# A nanobody against a RelE-family toxin

The starting design was a 125-residue nanobody whose three binding loops (CDRs) lay across a strand and neighbouring helices of its target, a RelE-family toxin from a Bacteroidales toxin-antitoxin system. The structures and binding effects described here all came from prediction, and none was measured.

Target sequence: MPTLQLTILEEARNFLESLPGQARKKMLHNIWRVTEGEKNSELFKKLEGSEIWEFRAMSGGMAYRLLSFWDKEERSLVVATHGFTKKAQKTPKKEIVRAEAIMRWYYEQKSKNQ

Starting design: QVQLQESGGGLVQAGGSLRLSCAASGRPPSVIIMGWFRQAPGKEREFVAAIDWIERTTKYVDSVKGRFTISRDNSKNTVYLEMNSLKPEDTAVYYCGATTNILGLDRFRGRVDYWGQGTQVTVSS

Here is the predicted structure of the unmutated complex.
């Protein structure tokens, strides 16, 4: 079974580095479960009305989200844009808009590096 | 695609020091995890050192611990390998390797996506 791969952009890296160690380990473990084929909307789900997906983790009573998108040009590649600590029940629209802007930037940069 | 260019190899006396550099170009927008490998004649390429900035750790093969230091410049496009107290056993072609796969958190123990051409290090007694 082809393994899903996750790559990250700089802002997603900064988020992961900023997390408490247990939260970072939990998020990375949940990502690993998804890459191994676990289909579980509590770990990874598509956000309504968008091409943006979110990885999900709970640690120390806090909900963390890492937003991402599937690279349309690479088989089984997910690209993480940035993350945030979730304070409301729904992912804020501003975070989805931000992820979409980062996604557009990503494709622009890929075309320049061809 | 990422291109990796090693430099800094050469001939050095046992006990000496050498600094290798690896510069990445053609870089995708993704974060790149970089590290060092080496291959002596007739042997398989072996892991030497990697830096995992996400977990803020460095990893080394046991035979070089305390003698080699991996570091990265502020741009994150270049990694260095400071090699001290060199031994004839360190003689090898040293390769820079890179991956964009975050789950290679054990620093190239999984998959290496890009290789440099290598730089020869020869340690004479």
């Amino acid at each position: 079974m082809p393994t899903l791969q996750l790559t990250i952009l700089e802002e997603a890296r900064n988020f992961l580095e900023s997390l408490p160690g247990q939260a970072r380990k939990k998020m990375l473990h949940n990502i690993w479960r998804v890459t191994e084929g676990e289909k579980n909307s509590e770990l990874f789900k598509k956000l309504e009305g968008s091409e943006i997906w979110e990885f999900r983790a709970m640690s120390g009573g806090m909900a963390y989200r890492l937003l991402s998108f599937w690279d349309k040009e690479e088989r089984s590649l997910v690209v993480a844009t940035h993350g945030f600590t979730k304070k409301a029940q729904k992912t804020p629209k501003k975070e989805i808009v931000r992820a979409e802007a980062i996604m557009r930037w990503y494709y622009e940069q890929k075309s320049k590096n061809q | 695609q990422v291109q990796l260019q090693e430099s800094g190899g050469g001939l050095v006396q046992a006990g000496g020091s050498l600094r290798l550099s690896c510069a990445a170009s053609g870089r995708p927008p993704s974060v790149i995890i970089m590290g060092w490998f080496r291959q002596a004649p007739g042997k398989e390429r072996e892991f030497v050192a990697a830096i995992d900035w996400i977990e803020r750790t460095t990893k080394y093969v046991d035979s070089v611990k305390g003698r080699f230091t991996i570091s990265r410049d502020n741009s994150k496009n270049t990694v260095y390998l400071e090699m001290n107290s060199l031994k004839p056993e360190d003689t090898a072609v040293y390769y820079c390797g890179a991956t964009t796969n975050i789950l290679g958190l054990d620093r190239f123990r999984g998959r290496v996506d890009y290789w440099g051409q290598g730089t020869q290090v020869t340690v004479s007694s």

Residues are numbered sequentially along each chain, without an antibody numbering scheme. In CDR1, Arg27 hydrogen-bonded to target Asn113 through backbone, Pro29 rested against target Trp105, Tyr106, Gln109 and Lys110, and Val31 paired its backbone with that of target Ile8. Trp53 of CDR2 covered target Ile8, Arg13 and Glu17. In CDR3, Thr100 met target Thr7, Ile102 met target Ile8, and Leu103 met target Ile31 and Thr35. Framework Lys76 formed a salt bridge with target Glu10 but lay near the like charge of target Arg13.

Each trial was built on the working design, the best so far, and its edits were carried forward only if the variant improved on it.

## CDR2 and the target's helices

In trial 1, P29S + W53L + R56G was predicted to be detrimental to binding. The edits removed the proline ring from the target's Tyr106 region, shrank the large side chain at binder position 53, and dropped CDR2 Arg56, which had grazed target Glu17. No reliable pose emerged, so the cause remained unclear.

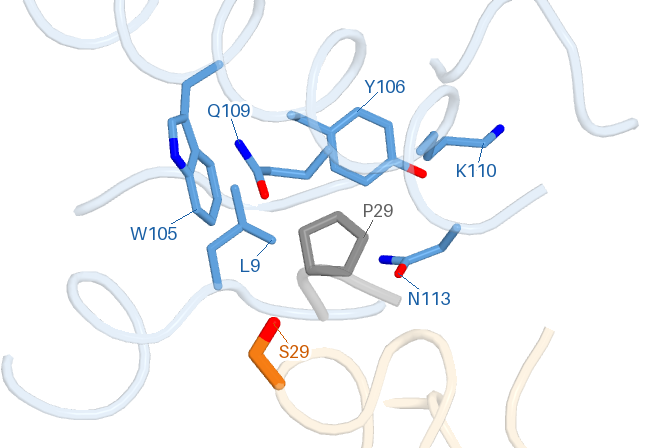
P29S is laid onto the earlier pose near target Trp105, Tyr106, Gln109 and Lys110, with the old side chain gray, the new one orange and target residues blue. In every panel, a dashed line is a polar contact in that particular model; the text counts only contacts that most of the models share.

Under W53L + G104P + R107Y, in trial 2, predicted affinity rose sharply and the pose shifted. Binder Leu53 only brushed target Arg13 and Glu17. In CDR3, where Gly104 and Arg107 had lacked steady partners, Pro104 lay against target Trp32 and Tyr107 touched it lightly. Proline stiffens a loop and offers a nonpolar ring suited to an aromatic surface, which may have helped, though no edit was isolated.

Binder Ile54 now reached target Leu16 and Arg24, and Val31 exchanged its backbone pairing with target Ile8 for a backbone hydrogen bond to target Arg13. Binder Pro29 left target Tyr106, and Arg27 lost its original bond to target Asn113, now meeting that residue's backbone. This variant became the working design.

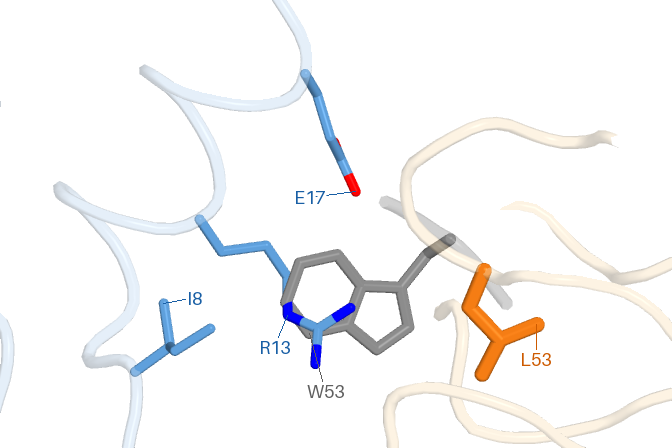
W53L is shown with target Ile8, Arg13 and Glu17.

Given L53I + E55I + R111K, trial 3 was expected to fall far short of the working design. Glu55 of CDR2 had formed salt bridges with target Arg24 and Lys25, which isoleucine cannot make, and Arg111 of CDR3 had paired with target Glu36. Binder Leu53 had made only light contact, so lost charge pairing was a plausible cause, but the variant could not be placed with confidence.

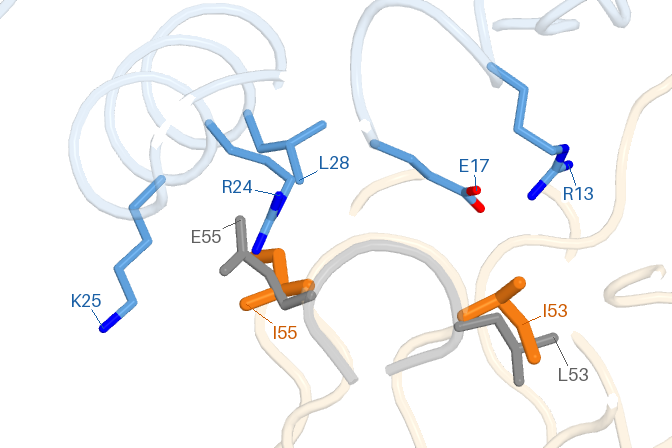
E55I and L53I are shown with target Arg13, Glu17, Arg24, Lys25 and Leu28.

## CDR1 and the strand edge

With S30L + V31T + R111S, in trial 4, predicted binding dropped steeply and no dependable pose remained. Ser30 of CDR1 had hydrogen-bonded to the backbone of target Ile8, and leucine has no hydroxyl to offer. Threonine made binder position 31 more polar beside target Arg13, while Ser111 gave up the charge facing target Glu36.

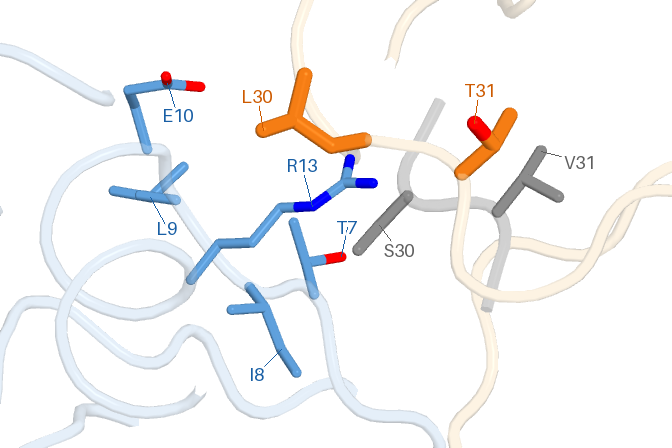
S30L and V31T are shown with target Thr7, Ile8, Glu10 and Arg13.

Following P29S + L103P + R109P, the trial 5 binder was predicted to hold the target much less tightly, and its placement was uncertain. Binder Pro29 and Arg109 had no steady partners and Leu103 merely skimmed target Trp32, so contacts explained little. The added prolines may have distorted CDR3.

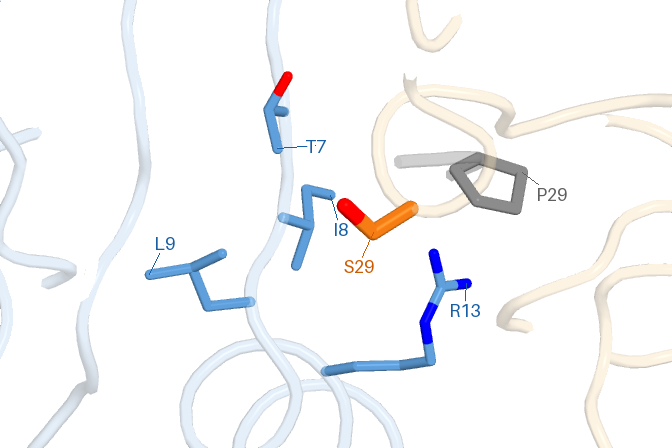
P29S is shown with target Thr7, Ile8, Leu9 and Arg13.

## The tip of CDR2

In trial 6, V31I + I54E + E55W was strongly detrimental to modelled binding, leaving no convincing pose. Binder Ile54 had nestled against target Leu16, Leu28 and Arg24, a largely nonpolar site where a carboxylate would be costly to bury. Trp55 removed the acid facing the target's basic residues, and the edit at binder position 31 added bulk near target Arg13.

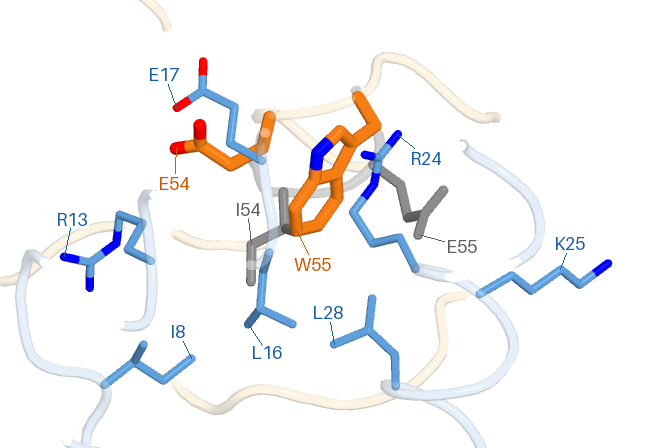
E55W and I54E are shown with target Leu16, Arg24, Lys25 and Leu28.

Under R27S + I54V + I102Q, in trial 7, predicted affinity fell heavily and the pose was unresolved. Serine shortened the CDR1 side chain reaching target Asn113, and valine trimmed binder position 54. Gln102 brought a polar amide to where isoleucine had packed against target Ile8, Leu28 and Ile31, probably a poor match.

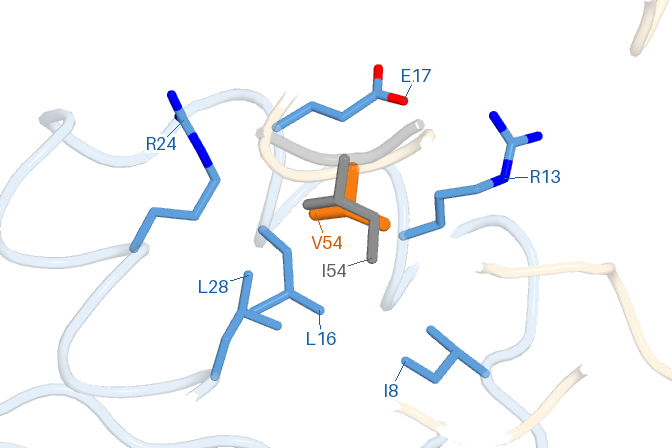
I54V is shown with target Leu16, Arg24 and Leu28.

Given S30T + E55T + R111F, trial 8 was expected to bind far more weakly than the working design. Binder Thr30 kept a hydroxyl but added a methyl group beside the target strand. The other edits removed the charges that had paired with target Arg24, Lys25 and Glu36. Without a reliable pose, these effects could not be separated.

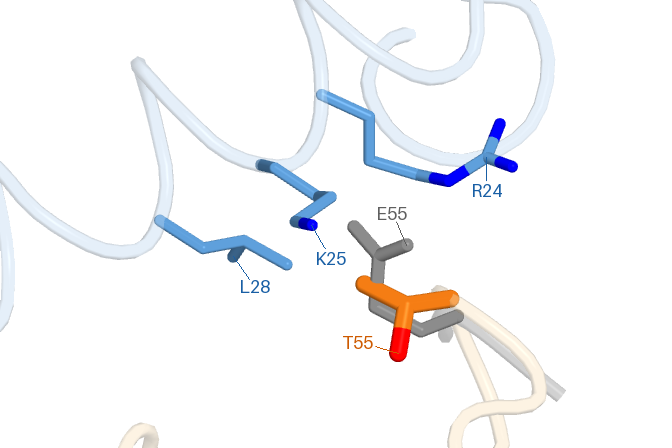
E55T is shown with target Arg24, Lys25 and Leu28.

With I54L + E55K + R111K, in trial 9, computed binding declined greatly and the binder found no settled position. Binder Leu54 and Lys111 changed shape while keeping their chemistry. Lys55, however, reversed the charge facing target Arg24 and Lys25, making repulsion a likely contributor.

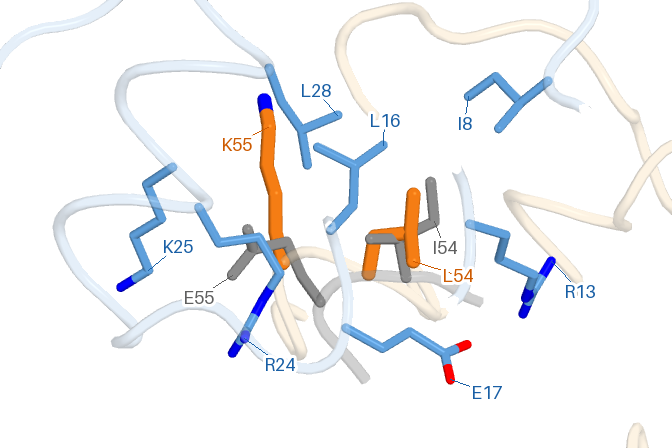
I54L and E55K are shown with target Leu16, Arg24, Lys25 and Leu28.

## The flanks of CDR1 and CDR3

Following R27Y + L53I + R111D, the trial 10 binder was predicted to bind much less tightly, with no trustworthy pose. Tyrosine replaced the arginine contacting target Asn113, and binder position 53 gained a branch near the backbone. Binder Asp111 put an acid where arginine had paired with target Glu36, which could have turned attraction into repulsion.

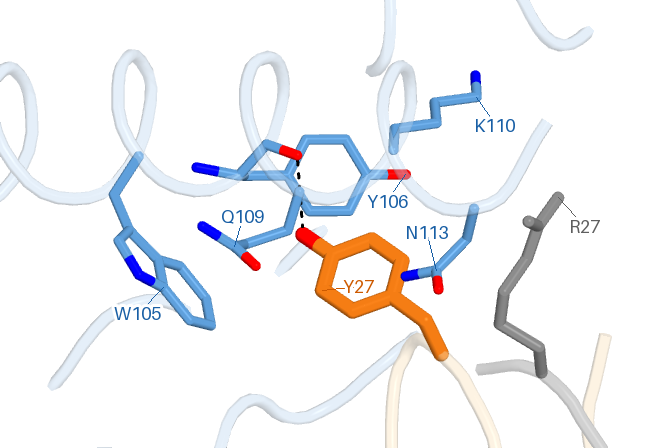
R27Y is shown with target Trp105, Tyr106 and Asn113.

In trial 11, S30E + I102M + L103S was highly detrimental to predicted binding, and the pose was indeterminate. Binder Glu30 was probably ill suited to replace serine's short link to the target backbone. In CDR3, flexible methionine replaced branched isoleucine, and serine removed the nonpolar side chain near target Trp32.

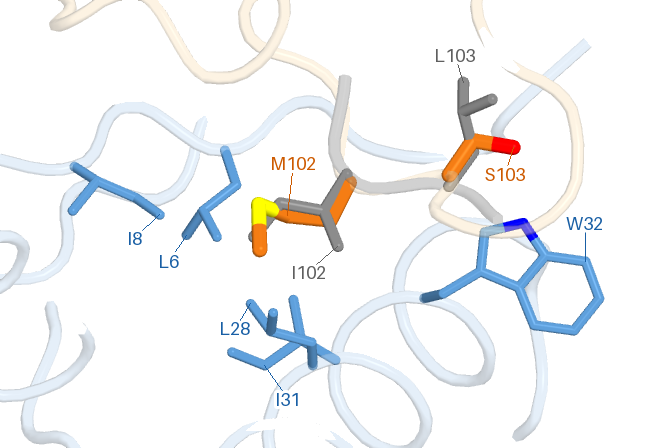
I102M and L103S are shown with target Ile8, Leu28, Ile31 and Trp32.

Under R27Y + S30K + T57Y, in trial 12, modelled affinity went down sharply. Binder Tyr27 lay against target Trp105 and Asn113 but lacked arginine's hydrogen bond. Lys30 lost the bond to target Ile8 and only grazed that region, including the similarly charged target Arg13. In CDR2, position 57 went from no steady contact to a hydrogen bond with target Lys25, while binder Pro28 and Asn101 gained packing on target Tyr106 and Gln5, respectively. These additions apparently did not offset the losses.

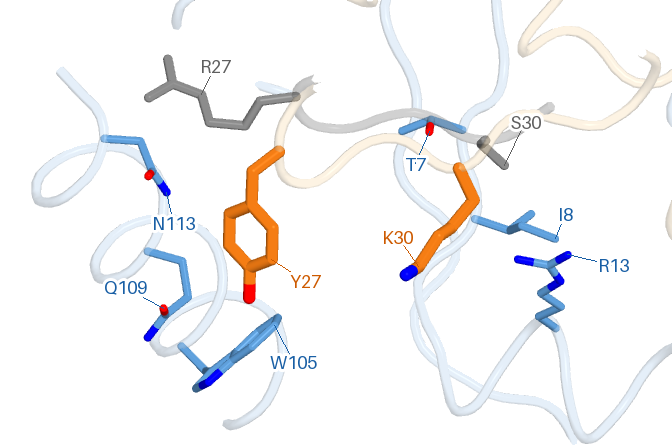
S30K and R27Y are shown with target Ile8, Arg13, Trp105 and Asn113.

Given I102A + Y107Q + R111S, trial 13 was expected to fall well below the working design, and it yielded no firm pose. All the edits pared back CDR3. Alanine would cover little of target Ile8, Leu28 and Ile31, glutamine removed the ring beside target Trp32, and serine could not form the salt bridge to target Glu36.

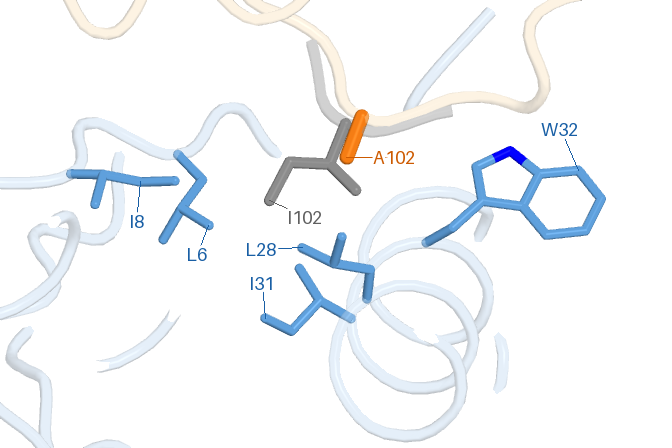
I102A is laid onto the earlier pose near target Leu6, Ile8, Leu28 and Ile31.

With S30F + V31P + I54V, in trial 14, predicted binding decreased markedly. Binder Phe30 and Pro31 only brushed target Arg13, having lost the hydrogen bonds to target Ile8 and Arg13. Binder Val54 kept target Leu16 and Arg24 and gained a backbone hydrogen bond to the latter, but no longer packed against target Leu28. Both loops thus seemed less well anchored.

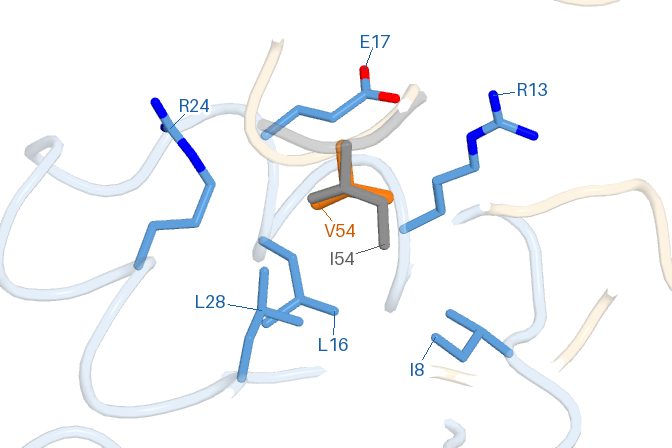
I54V is shown with target Arg13, Leu16, Arg24 and Leu28.

Following S30D + I32L + R111Y, the trial 15 binder was predicted to bind far less tightly and could not be positioned reliably. Unlike serine, binder Asp30 could not donate a side-chain hydrogen bond to the target backbone. Leucine reshaped CDR1 Ile32, which had lightly touched target Ile8 and Arg13, and Tyr111 removed the charge opposite target Glu36.

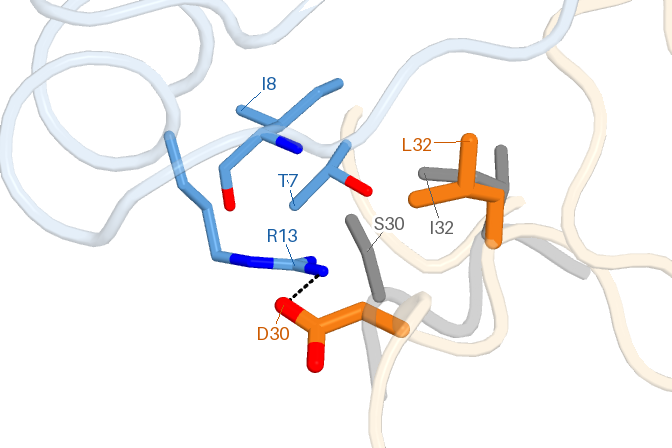
S30D and I32L are shown with target Thr7, Ile8 and Arg13.

## CDR3 along the target strand

In trial 16, P29S + I102V + D113Q was predicted to be strongly beneficial to binding. Binder Ser29 packed against target Glu10 and made a backbone hydrogen bond to target Arg13, where proline had made no steady contact. Val102 kept target Leu28 and Ile31 while trading target Ile8 for Leu6. At the base of CDR3, Gln113 hydrogen-bonded to target Gln5, whereas aspartate had lacked a steady partner.

Binder Ile32 also settled against target Ile8, Ile54 reached target Arg13, and Thr100 bonded to the backbone of target Leu6. The smaller valine may have let CDR3 sit closer to the strand, although the credit belonged to the combination: P29S had also appeared in trials 1 and 5, both predicted losses. This variant became the working design.

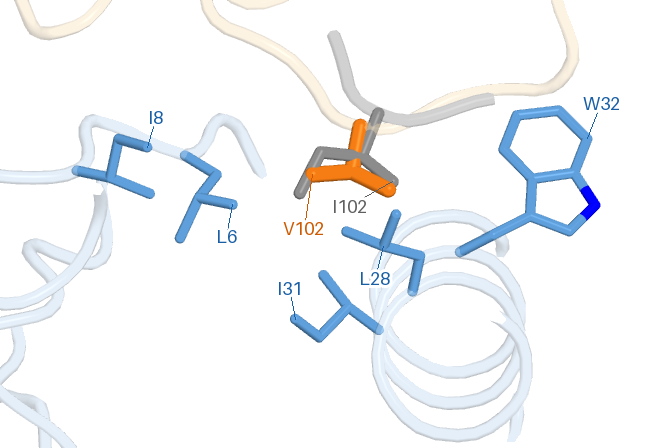
I102V is shown with target Leu6, Ile8, Leu28 and Ile31.

Under T100V + N101H + V102W, in trial 17, predicted affinity dropped steeply. Binder Val100 lost threonine's bond to the backbone of target Leu6. His101 still lay against target Gln5 but exchanged asparagine's bonds to target Gln5 and Leu6 for one to Thr7. Trp102 paired its backbone with target Leu6 and spread over target Ile8, Leu28, Ile31 and Trp32. Meanwhile, binder Ser30 lost its bond to target Ile8 and Ile54 lost target Leu28, suggesting that the large ring displaced other anchors.

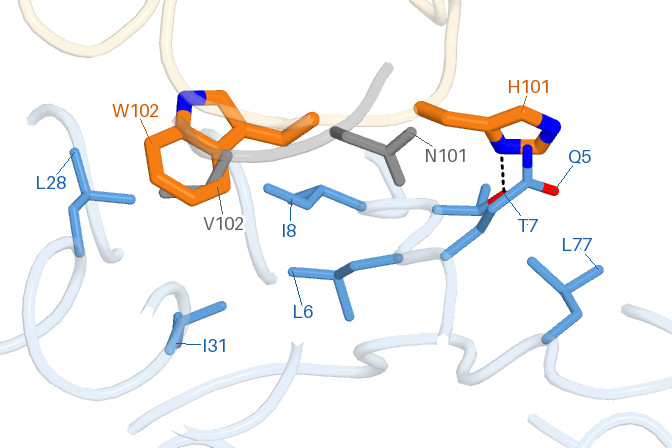
V102W and N101H are shown with target Gln5, Leu6, Thr7, Ile8, Leu28 and Ile31.

## The helical face

Given S30K + L53Q + I54Y, trial 18 was expected to trail the working design by a wide margin, with no credible pose. Binder Lys30 removed the hydroxyl facing target Ile8, and Gln53 made a light contact with target Arg13 and Glu17 more polar. Tyrosine may have been too large for binder Ile54's site among target Arg13, Leu16, Glu17, Arg24 and Leu28.

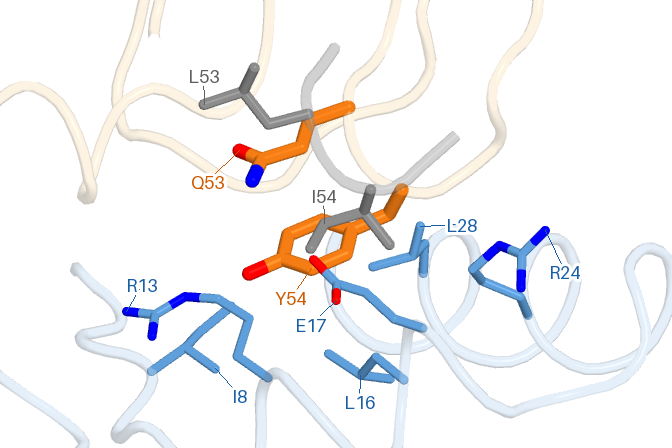
I54Y and L53Q are shown with target Arg13, Leu16, Glu17, Arg24 and Leu28.

With S30T + E55L + P104L, in trial 19, computed binding fell greatly and the placement was again unreliable. Binder Thr30 added bulk at the strand edge, Leu55 could not keep the salt bridge to target Arg24, and Leu104 removed the rigid ring resting on target Trp32. Any of these could have contributed.

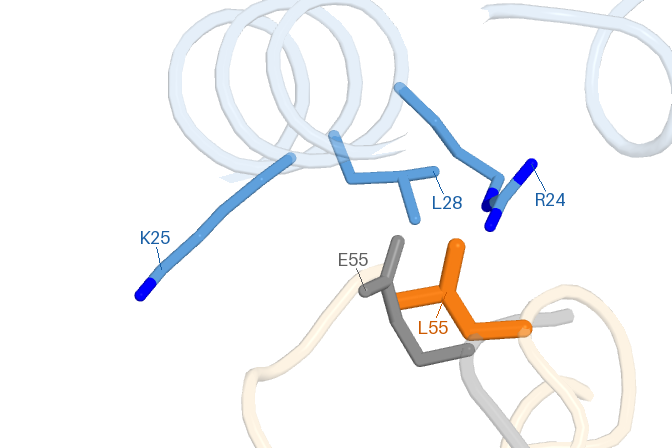
E55L is shown with target Arg24, Lys25 and Leu28.

## What the target wants from a binder

The best design came from trial 16 and carried P29S + W53L + I102V + G104P + R107Y + D113Q. It was predicted to bind far better than the start, with a confidently modelled interface.

Final design: QVQLQESGGGLVQAGGSLRLSCAASGRPSSVIIMGWFRQAPGKEREFVAAIDLIERTTKYVDSVKGRFTISRDNSKNTVYLEMNSLKPEDTAVYYCGATTNVLPLDYFRGRVQYWGQGTQVTVSS

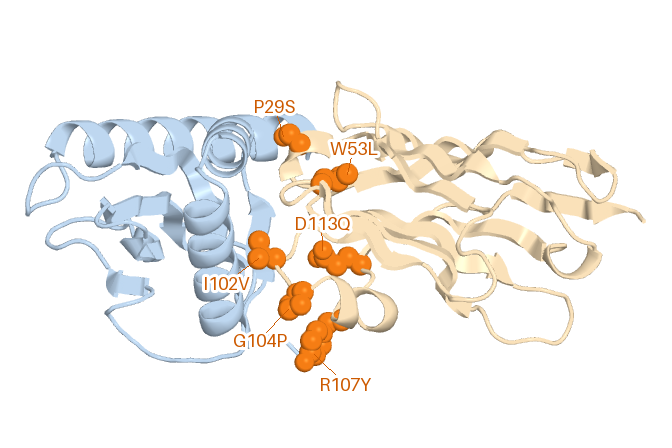
The final complex is shown with the target pale blue, the binder pale orange and the side chains that differ from the start as orange spheres.

Because edits always came in groups, preferences at single positions remained inferences. Along the target strand, the predictions favored compact polar side chains: binder Ser30, Thr100 and Asn101 bonded to the backbone of target Ile8 and Leu6, while Asn101 and Gln113 engaged target Gln5. Binder Ser29 and Val31 held target Arg13 through backbone hydrogen bonds.

On the nonpolar surface, they favored medium-sized branched residues, with binder Ile32 on target Ile8, Ile54 on Leu16 and Leu28, and Val102 on Leu6, Leu28 and Ile31. The rings of binder Pro104 and Tyr107 suited target Trp32. Binder Glu55 supplied an acid for target Arg24, and Lys76 a base for target Glu17. Every variant replacing binder Arg111 also fared worse, although its salt bridge to target Glu36 was not among the final contacts.

The predictions disfavored larger side chains at binder position 30, loss of the acid at 55, and polar or aromatic replacements at 54 and 102. New contacts did not appear to pay when they came at the expense of these anchors.